A protein surface built mostly of β-strands poses a double problem for a binder. The strand edges present backbone groups that need precisely aligned hydrogen-bond partners, while the faces present side chains that must be matched in shape and polarity. The target here, a bacterial cupin, offered such a surface, rich in leucine, isoleucine and valine and bordered by charged residues. The binder was a nanobody.

The target sequence was: MLGHNMESRLSYLEMEAGAEIPLHHHPHEQGGILLSGRMELTIGDETRVVEPGALYLIPPNVPHRAVAVGGPAVVLDVFSPVREDYAAMTNRYIPSQQ

The starting nanobody was: QVQLQESGGGTVQPGGSLKLSCSAAPESTISKYFMGWFRQAPGQEREFVAGIDASGDNTYYADSVKGRFTISRDNAMNAVYLQMNSVKAEDTAVYYCAAIDLSNFGVFGRAYFYWGQGTQVTVSS

Folding the sequences together gives this model.
Amino acid sequence: MLGHNMESRLSYLEMEAGAEIPLHHHPHEQGGILLSGRMELTIGDETRVVEPGALYLIPPNVPHRAVAVGGPAVVLDVFSPVREDYAAMTNRYIPSQQ
Amino acid sequence: QVQLQESGGGTVQPGGSLKLSCSAAPESTISKYFMGWFRQAPGQEREFVAGIDASGDNTYYADSVKGRFTISRDNAMNAVYLQMNSVKAEDTAVYYCAAIDLSNFGVFGRAYFYWGQGTQVTVSS
């Protein structure tokens, strides 16, 4: 993951307002963070509009889609191989940030 | 937990240079965070400017500042810097330092941002 393992590929992306990453899937896991703007994010069967600080994880082969809404969005994505400690990282929240 | 304080803001002429600093407390706290600089101009939303990962190995820049601004970190000094070169009128904004905790990935997880107070940069003749 970010800062955890340097084996991952990093992808920095600026999305113009209304830009869409169409629904797709791939065999690698994908983690990411929304740094600026708002994004309508679909992961599997769930869709949410997320704000800066969204720290999402897309499991391998799960369909996903993203649209920059209400303005441009900036994301930093990490495409990584599966790790033995992966499950321990994917479902934690930082409670003080609710 | 992490308290951030920006400094170095001020007025600078177009084409000039300015260096912003971000000091953190308590000591030795930023080494685990992705550190970023963000800015907010009047009537605009806060936008990403530059970021640097915890190790310092990878840096990221908004397209609007790439080639002109350089982010760096000094974990021993518990500080992050933004060197602003070839500044333009559009760089006028309040600049914020952020420490971003990336430890809680989830399908719809949420990172916590620790923000500084901001420092004003004004680019004018």
């Amino acid at each position: 993951m970010l800062g955890h393992n340097m084996e991952s590929r990093l992808s920095y992306l600026e999305m113009e307002a209304g830009a869409e990453i169409p629904l797709h899937h791939h065999p690698h896991e994908q983690g990411g963070i929304l740094l600026s703007g708002r994004m309508e994010l679909t992961i599997g069967d769930e869709t949410r509009v997320v704000e800066p600080g969204a720290l999402y994880l897309i499991p391998p082969n799960v369909p996903h889609r993203a649209v920059a809404v209400g303005g441009p969005a900036v994301v930093l994505d990490v495409f990584s191989p599966v790790r033995e400690d992966y499950a321990a990282m994917t479902n934690r929240y930082i409670p003080s940030q609710q | 937990q992490v308290q951030l304080q920006e400094s170095g803001g001020g007025t600078v002429q177009p084409g000039g240079s300015l260096k912003l600093s971000c000091s953190a407390a308590p000591e030795s706290t930023i080494s685990k965070y992705f550190m970023g600089w963000f800015r907010q101009a009047p009537g605009q939303e806060r936008e990403f400017v530059a970021g640097i990962d915890a190790s310092g190995d990878n840096t990221y820049y908004a397209d609007s500042v790439k080639g002109r601004f350089t982010i760096s970190r000094d974990n021993a000094m518990n500080a992050v810097y933004l060197q602003m070169n070839s500044v333009k009128a559009e760089d006028t904004a309040v600049y914020y330092c952020a420490a971003i905790d990336l430890s809680n990935f989830g399908v719809f997880g949420r990172a916590y941002f620790y923000w500084g107070q901001g420092t004003q940069v004004t680019v004018s003749s």

All structures and binding effects described here were inferred by computation, not observed in experiments. Residues are numbered sequentially along each chain, not by an antibody scheme.

In the starting model, the binder's third complementarity-determining loop (CDR3) formed backbone hydrogen bonds with Gly53, Leu55 and Leu57 of the target and laid hydrophobic side chains around them. The binder's Phe34, Phe48, Asn58 and Tyr60 covered a second patch, which included target Leu10, Tyr12 and Leu76. Each step altered the parent sequence, meaning the best design up to that point, and every substitution was in the binder.

The first step, Tyr112Pro + Phe113Leu, appeared to impair predicted binding severely. In the parent CDR3, Tyr112 had no stable partner, whereas Phe113 rested against target Ile33 and Gly53. The variant could not be placed reliably on the target. Proline may have distorted the loop, or leucine may have been a poor replacement for the aromatic ring, but the two effects could not be separated.

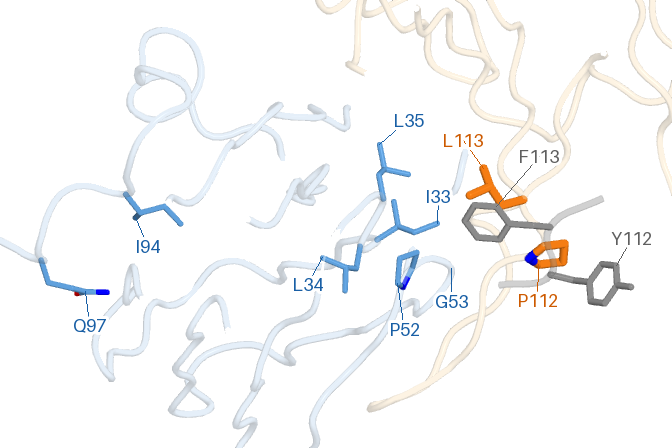
Tyr112Pro + Phe113Leu is shown near target Ile33, Leu35, Pro52 and Gly53, with old side chains in gray, new ones in orange and target residues in blue. These views use one predicted model apiece and draw its polar contacts as dashes; the text counts only contacts that most of the models share.

Our model suggested that Gly106Asn + Phe113Arg greatly hindered recognition of the target. Gly106 had formed backbone hydrogen bonds with target Leu55 and Leu57, and no dependable complex emerged once it and Phe113 were replaced. Asparagine might have crowded that backbone pairing, while arginine would have brought a charge beside the nonpolar Ile33 of the target.

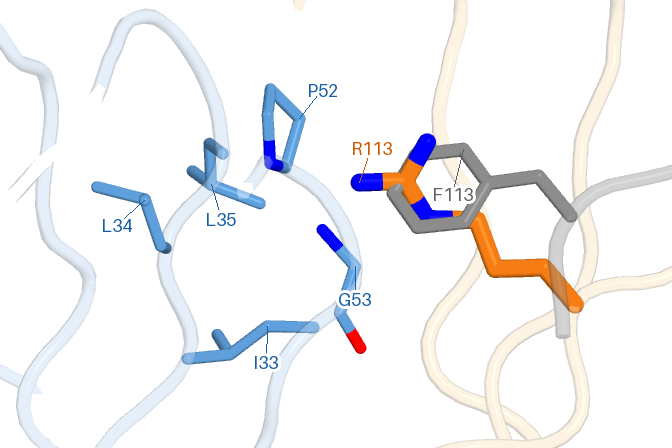
Phe113Arg is shown with target Ile33, Leu34, Leu35, Pro52 and Gly53.

A single change was next made to the binder, Gly109Leu, and the outcome for predicted binding was a steep decline. This CDR3 glycine had been hydrogen-bonded to the backbone of target Leu55, and the leucine variant found no well-defined binding mode. Glycine permits close approach and unusual backbone angles, either of which the loop may have needed here.

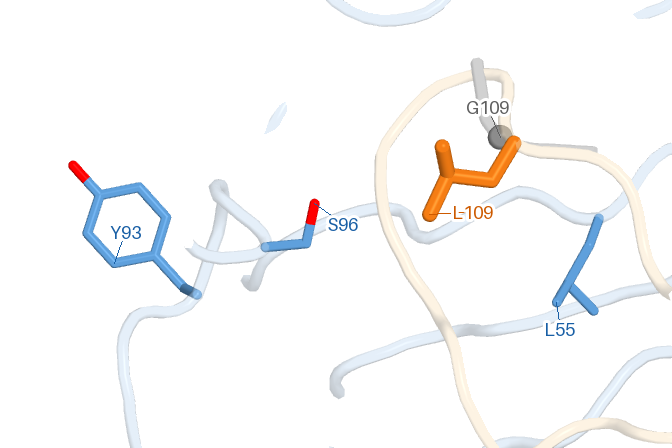
Gly109Leu is shown with target Leu55, Tyr93 and Ser96.

Phe105Ile + Gly106Ser appeared to improve binding in the model. Phe105 had lain against target Gly31, Gly32, Leu55 and Leu57, whereas isoleucine settled along Leu55, Tyr56 and Leu57. Ser106 kept the backbone hydrogen bond to target Leu57 but not the one to Leu55, and the binder's Leu102 gained contact with Leu55. The branched side chain may have fitted this strand better than a flat ring, although neither substitution was tested alone. Both entered the parent sequence.

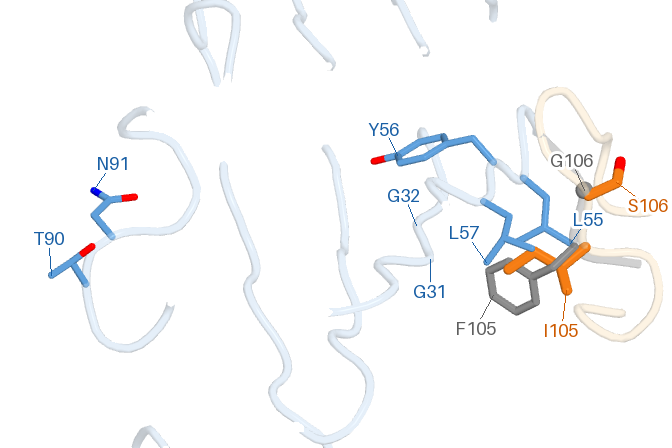
Phe105Ile + Gly106Ser is shown with target Gly31, Gly32, Leu55, Tyr56 and Leu57.

The model suggested that Asp101Tyr + Ser106Arg strongly hindered recognition. Asp101, also in CDR3, had only grazed target Leu55, while Ser106 had paired with the backbone of Leu57. The variant had no trustworthy placement. A long, charged side chain at position 106 could have disturbed the pairing, though the new tyrosine could equally have reshaped the loop.

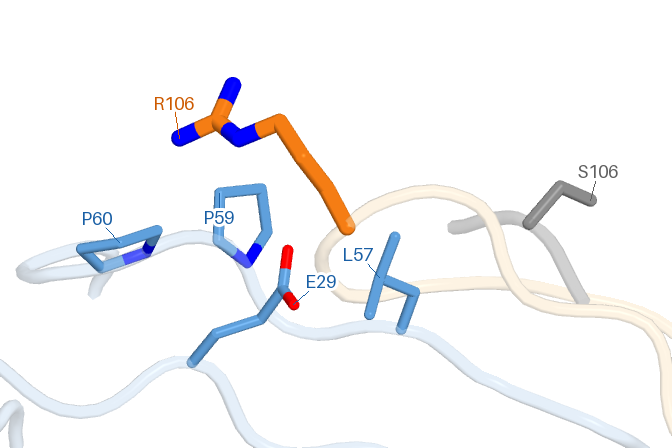
Ser106Arg is superimposed on the parent's pose beside target Glu29, Leu57, Pro59 and Pro60.

The next substitution was Arg110Tyr, and the computed outcome was a large decline in binding. This CDR3 arginine had made only glancing contact with target Gly53 and Leu55, and tyrosine did much the same, also brushing Ala54. The contacts did not explain the loss.

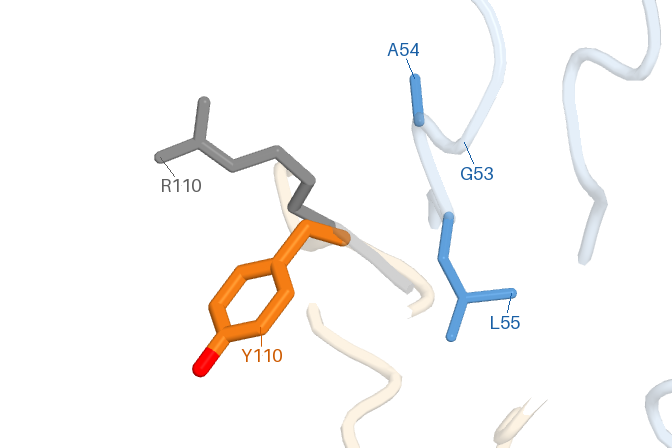
Arg110Tyr is shown with target Gly53, Ala54 and Leu55.

Val107Thr appeared to impair modelled binding sharply. Valine had packed against target Ile43 and Pro59 while its backbone bonded to Leu57. Threonine retained the bond and the Ile43 contact but lost Pro59. Elsewhere, the binder's Ile105 left target Tyr56, and its Leu102 reached target Ile33. Because valine and threonine are nearly the same shape, the likely cost was a hydroxyl group placed in nonpolar surroundings.

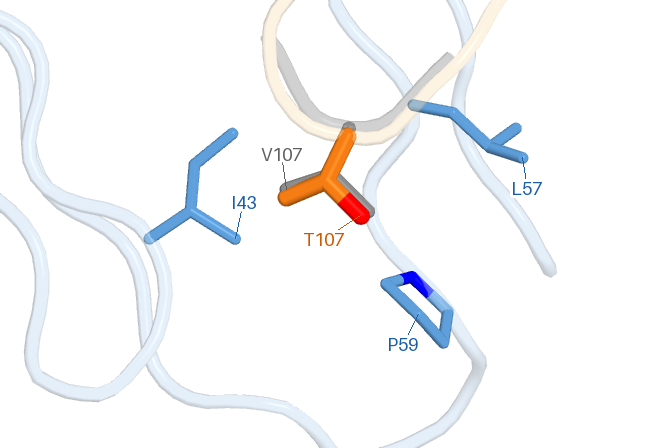
Val107Thr is shown with target Ile43, Leu57 and Pro59.

Our model indicated that Tyr60Lys + Asp101Ala greatly hindered recognition. Tyr60, in CDR2, had covered target Leu10, Tyr12 and Leu76, whereas Asp101 lay at the margin of the interface. No reliable complex was obtained. Lysine's charge may have suited the hydrophobic patch poorly, but both variants lacking Asp101 fared badly, so a role for the aspartate in shaping CDR3 also remained possible.

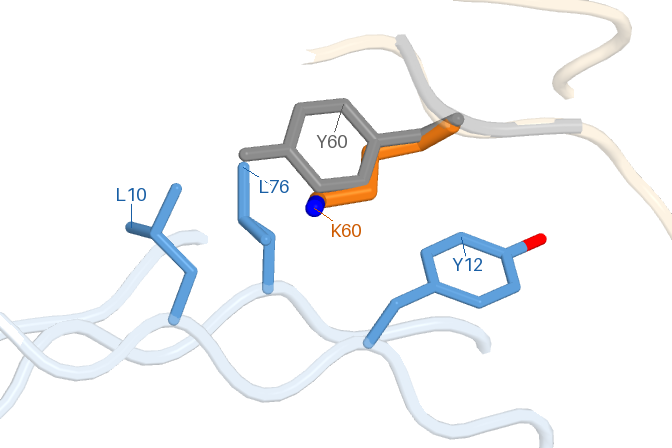
Tyr60Lys is superimposed on the parent's pose beside target Leu10, Tyr12 and Leu76.

Two changes were then made in CDR3, Ile100Leu + Arg110Lys, and predicted binding fell steeply. Leucine, like isoleucine, merely skimmed target Ile33 and Leu35, and lysine lay loosely along target Pro52 to Leu55. The binder's Ile105 again lost target Tyr56, but the contacts otherwise offered little explanation. Conserving hydrophobicity and charge was evidently not enough for this pair.

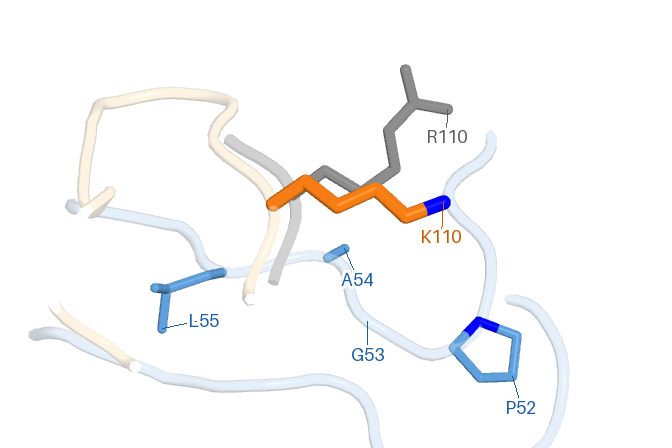
Arg110Lys is shown with target Pro52, Gly53, Ala54 and Leu55.

Tyr60Pro + Ala111Thr appeared to improve predicted binding. Proline kept contact with target Tyr12 and Leu76 while giving up Leu10. In CDR3, Thr111 preserved alanine's backbone bond to target Gly53 and its packing against Leu55, and now packed against Gly53 too. The loop also adjusted, so that binder Ile105 gained target Gly31, Phe113 gained Leu35, Leu102 exchanged Leu55 for Ile33, and Phe108 lost Val50. A closer seating of CDR3 may have produced the benefit, which could not be assigned to either substitution. The pair was carried forward.

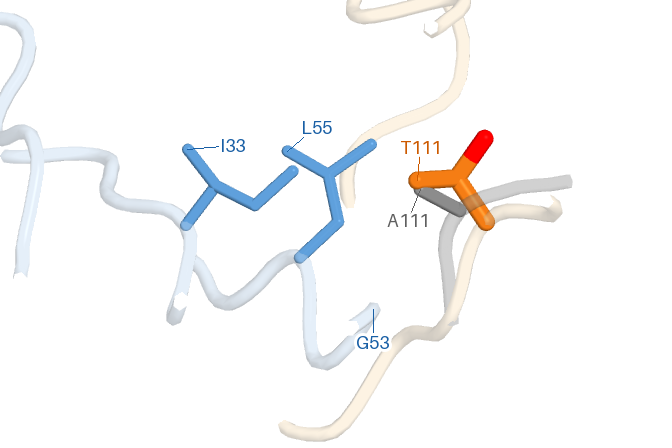
Ala111Thr is shown with target Ile33, Gly53 and Leu55.

The model suggested that Arg110Ser + Thr111His severely hindered recognition. Arg110 had touched the target only lightly, but Thr111 had sat directly on target Gly53 and Leu55, and the variant adopted no convincing pose. Histidine may have been too bulky there. Arg110 had also now been replaced in three ways, always in poorly performing designs, which hinted that it supported the loop's conformation.

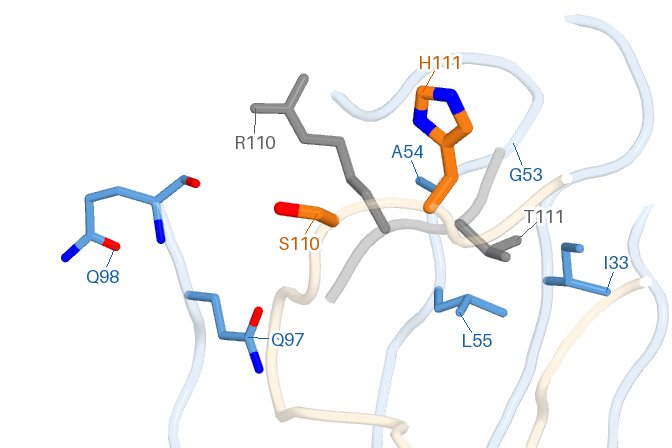
Arg110Ser + Thr111His is shown with target Ile33, Gly53, Ala54 and Leu55.

One change was made at the next step, Phe108Trp, and the outcome for computed binding was an improvement. This CDR3 phenylalanine had lain against target Leu41, Ile43, Glu46 and Arg48. Tryptophan kept those partners, reached Val50 and formed a hydrogen bond with Glu46, while the binder's Phe34 gained target Leu10. The indole probably suited this mixed site because it combines a larger nonpolar surface with an NH donor. Trp108 joined the parent sequence.

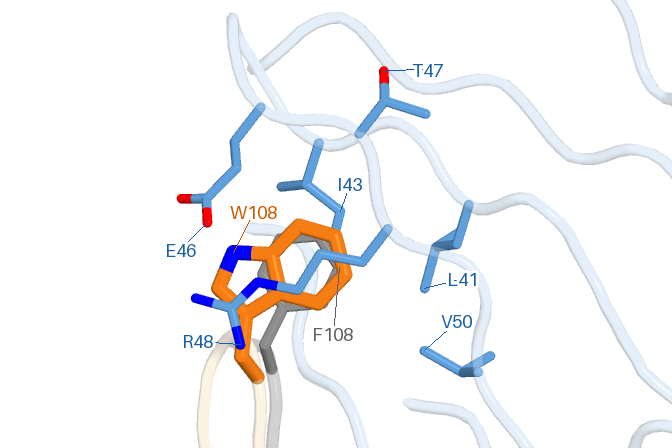
Phe108Trp is shown with target Leu41, Ile43, Glu46, Arg48 and Val50.

Trp108Asn + Phe113Pro appeared to impair binding greatly in the model, leaving no dependable arrangement of the two proteins. The step removed both the indole from the site around target Ile43 and the phenyl ring from target Ile33, Leu35, Pro52 and Gly53. Lost hydrophobic burial was a plausible cause, perhaps compounded by proline's restriction of the backbone.

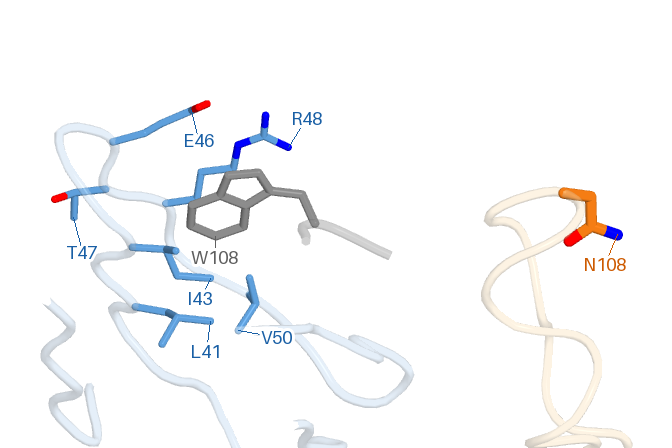
Trp108Asn is superimposed on the parent's pose beside target Leu41, Ile43, Glu46, Arg48 and Val50.

Our model suggested that Phe34Asn + Trp108Glu strongly hindered recognition. In CDR1, Phe34 had touched target Leu10 and Leu76, of which asparagine kept only Leu10. Glu108 made no lasting contact, and the nanobody bound in a different orientation. Glutamate could hardly replace the indole's packing and may have been repelled by target Glu46, although the loss of Phe34 could also have contributed.

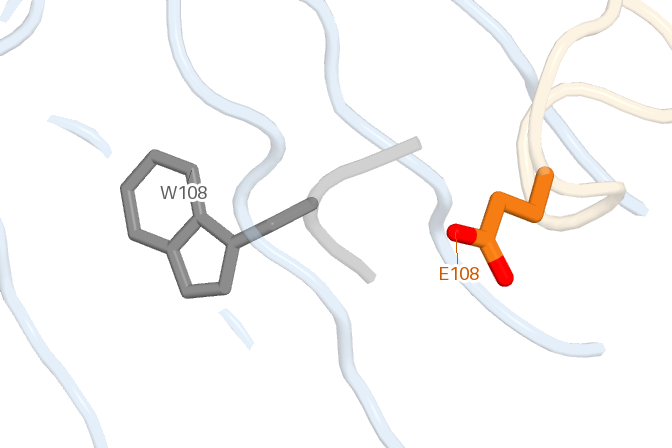
Trp108Glu is shown with the parent binder superimposed on the new pose, where no target residue is near enough to be drawn.

A change was made in CDR2, Asn58Phe, and the predicted outcome was a decline in binding. Asparagine had contacted only target Leu10, whereas phenylalanine spread over Leu10, Ser11, Tyr12 and Leu76. However, the binder's Phe34, Pro60 and Ile105 lost target Leu10, Leu76 and Phe79, respectively. The ring seemed to win its contacts at the expense of residues already well placed.

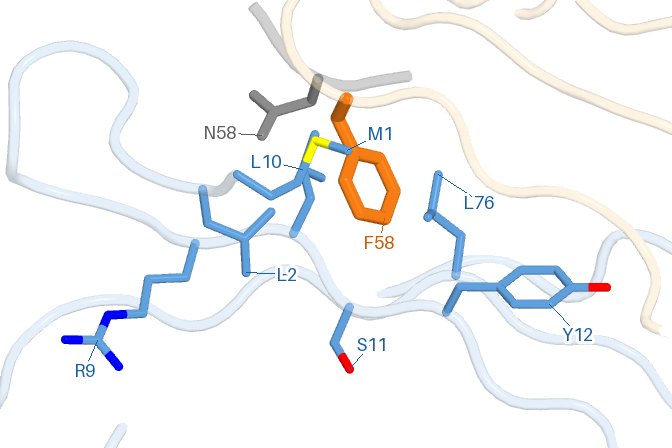
Asn58Phe is shown with target Leu10, Ser11, Tyr12 and Leu76.

Ile100Thr + Ser106Glu appeared to impair predicted binding severely. Ile100 had been in slight contact with target Ile33 and Leu35, and Ser106 had bonded to the backbone of Leu57. The variant could not be positioned with confidence. Along with the asparagine and arginine variants, this suggested limited room at position 106, though each had carried a second substitution.

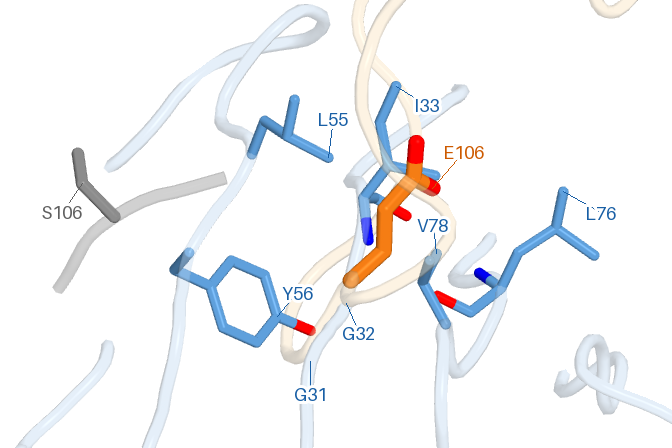
Ser106Glu is superimposed on the parent's pose beside target Gly31, Gly32, Ile33, Leu55 and Tyr56.

The model indicated that Ile105Lys + Thr111Tyr greatly hindered recognition. Lysine formed a salt bridge with target Glu29 and stayed on Leu55 and Leu57, but gave up Gly31, Tyr56 and Phe79. Tyrosine kept threonine's contacts, added packing against target Ile33 and Ala54, and hydrogen-bonded to the backbone of Leu34 and Gly53. In the binder's framework, however, Phe48 lost its hydrogen bond to target Ser36 and its contact with Val74, and Asp63 lost its hydrogen bond to Glu14. The larger loop residues may have tilted the framework away.

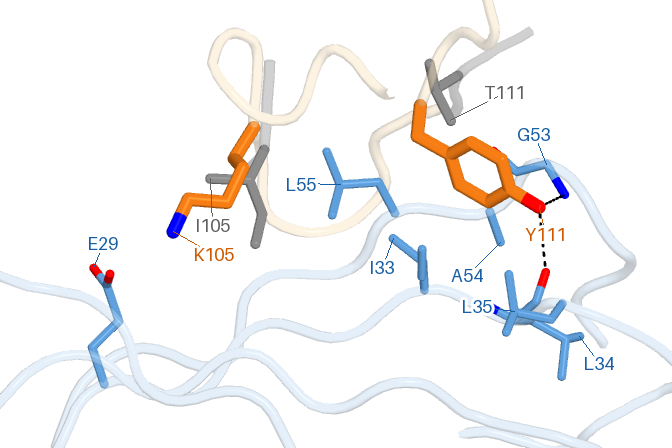
Ile105Lys + Thr111Tyr is shown with target Glu29, Ile33, Leu34, Gly53, Ala54 and Leu55.

The best design overall carried Tyr60Pro + Phe105Ile + Gly106Ser + Phe108Trp + Ala111Thr and was predicted to bind far better than the starting nanobody.

Its sequence was: QVQLQESGGGTVQPGGSLKLSCSAAPESTISKYFMGWFRQAPGQEREFVAGIDASGDNTPYADSVKGRFTISRDNAMNAVYLQMNSVKAEDTAVYYCAAIDLSNISVWGRTYFYWGQGTQVTVSS

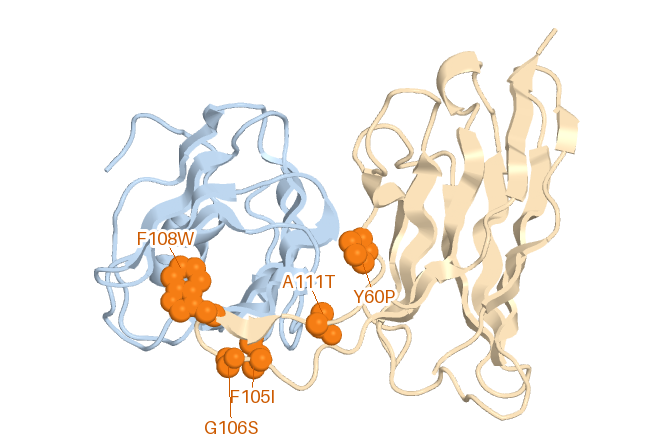
The whole final complex is shown with the target in pale blue, the binder in pale orange and the side chains that differ from the start as orange spheres.

The predictions favored a binder whose CDR3 paired with the target backbone at Gly53, Leu55 and Leu57 through compact residues: serine at 106, nonpolar valine at 107, glycine at 109 and threonine at 111. Around that pairing they favored hydrophobic side chains, with isoleucine at 105, phenylalanine at 113 and, on the clearest evidence, tryptophan at 108, which both packed and hydrogen-bonded. The binder's Phe34, Phe48 and Pro60 covered the patch around target Tyr12 and Leu76, where asparagine served better than phenylalanine at position 58.

The predictions disfavored a hydroxyl at 107, bulk at 109 and replacement of Arg110, despite its sparse contacts. Less directly, since the evidence came from paired substitutions, they argued against large residues at 106 and 111, against charge at 60 and 105, and against removing the aromatic rings at 108 and 113. Added contacts were no guarantee of better predicted binding when they loosened another part of the interface.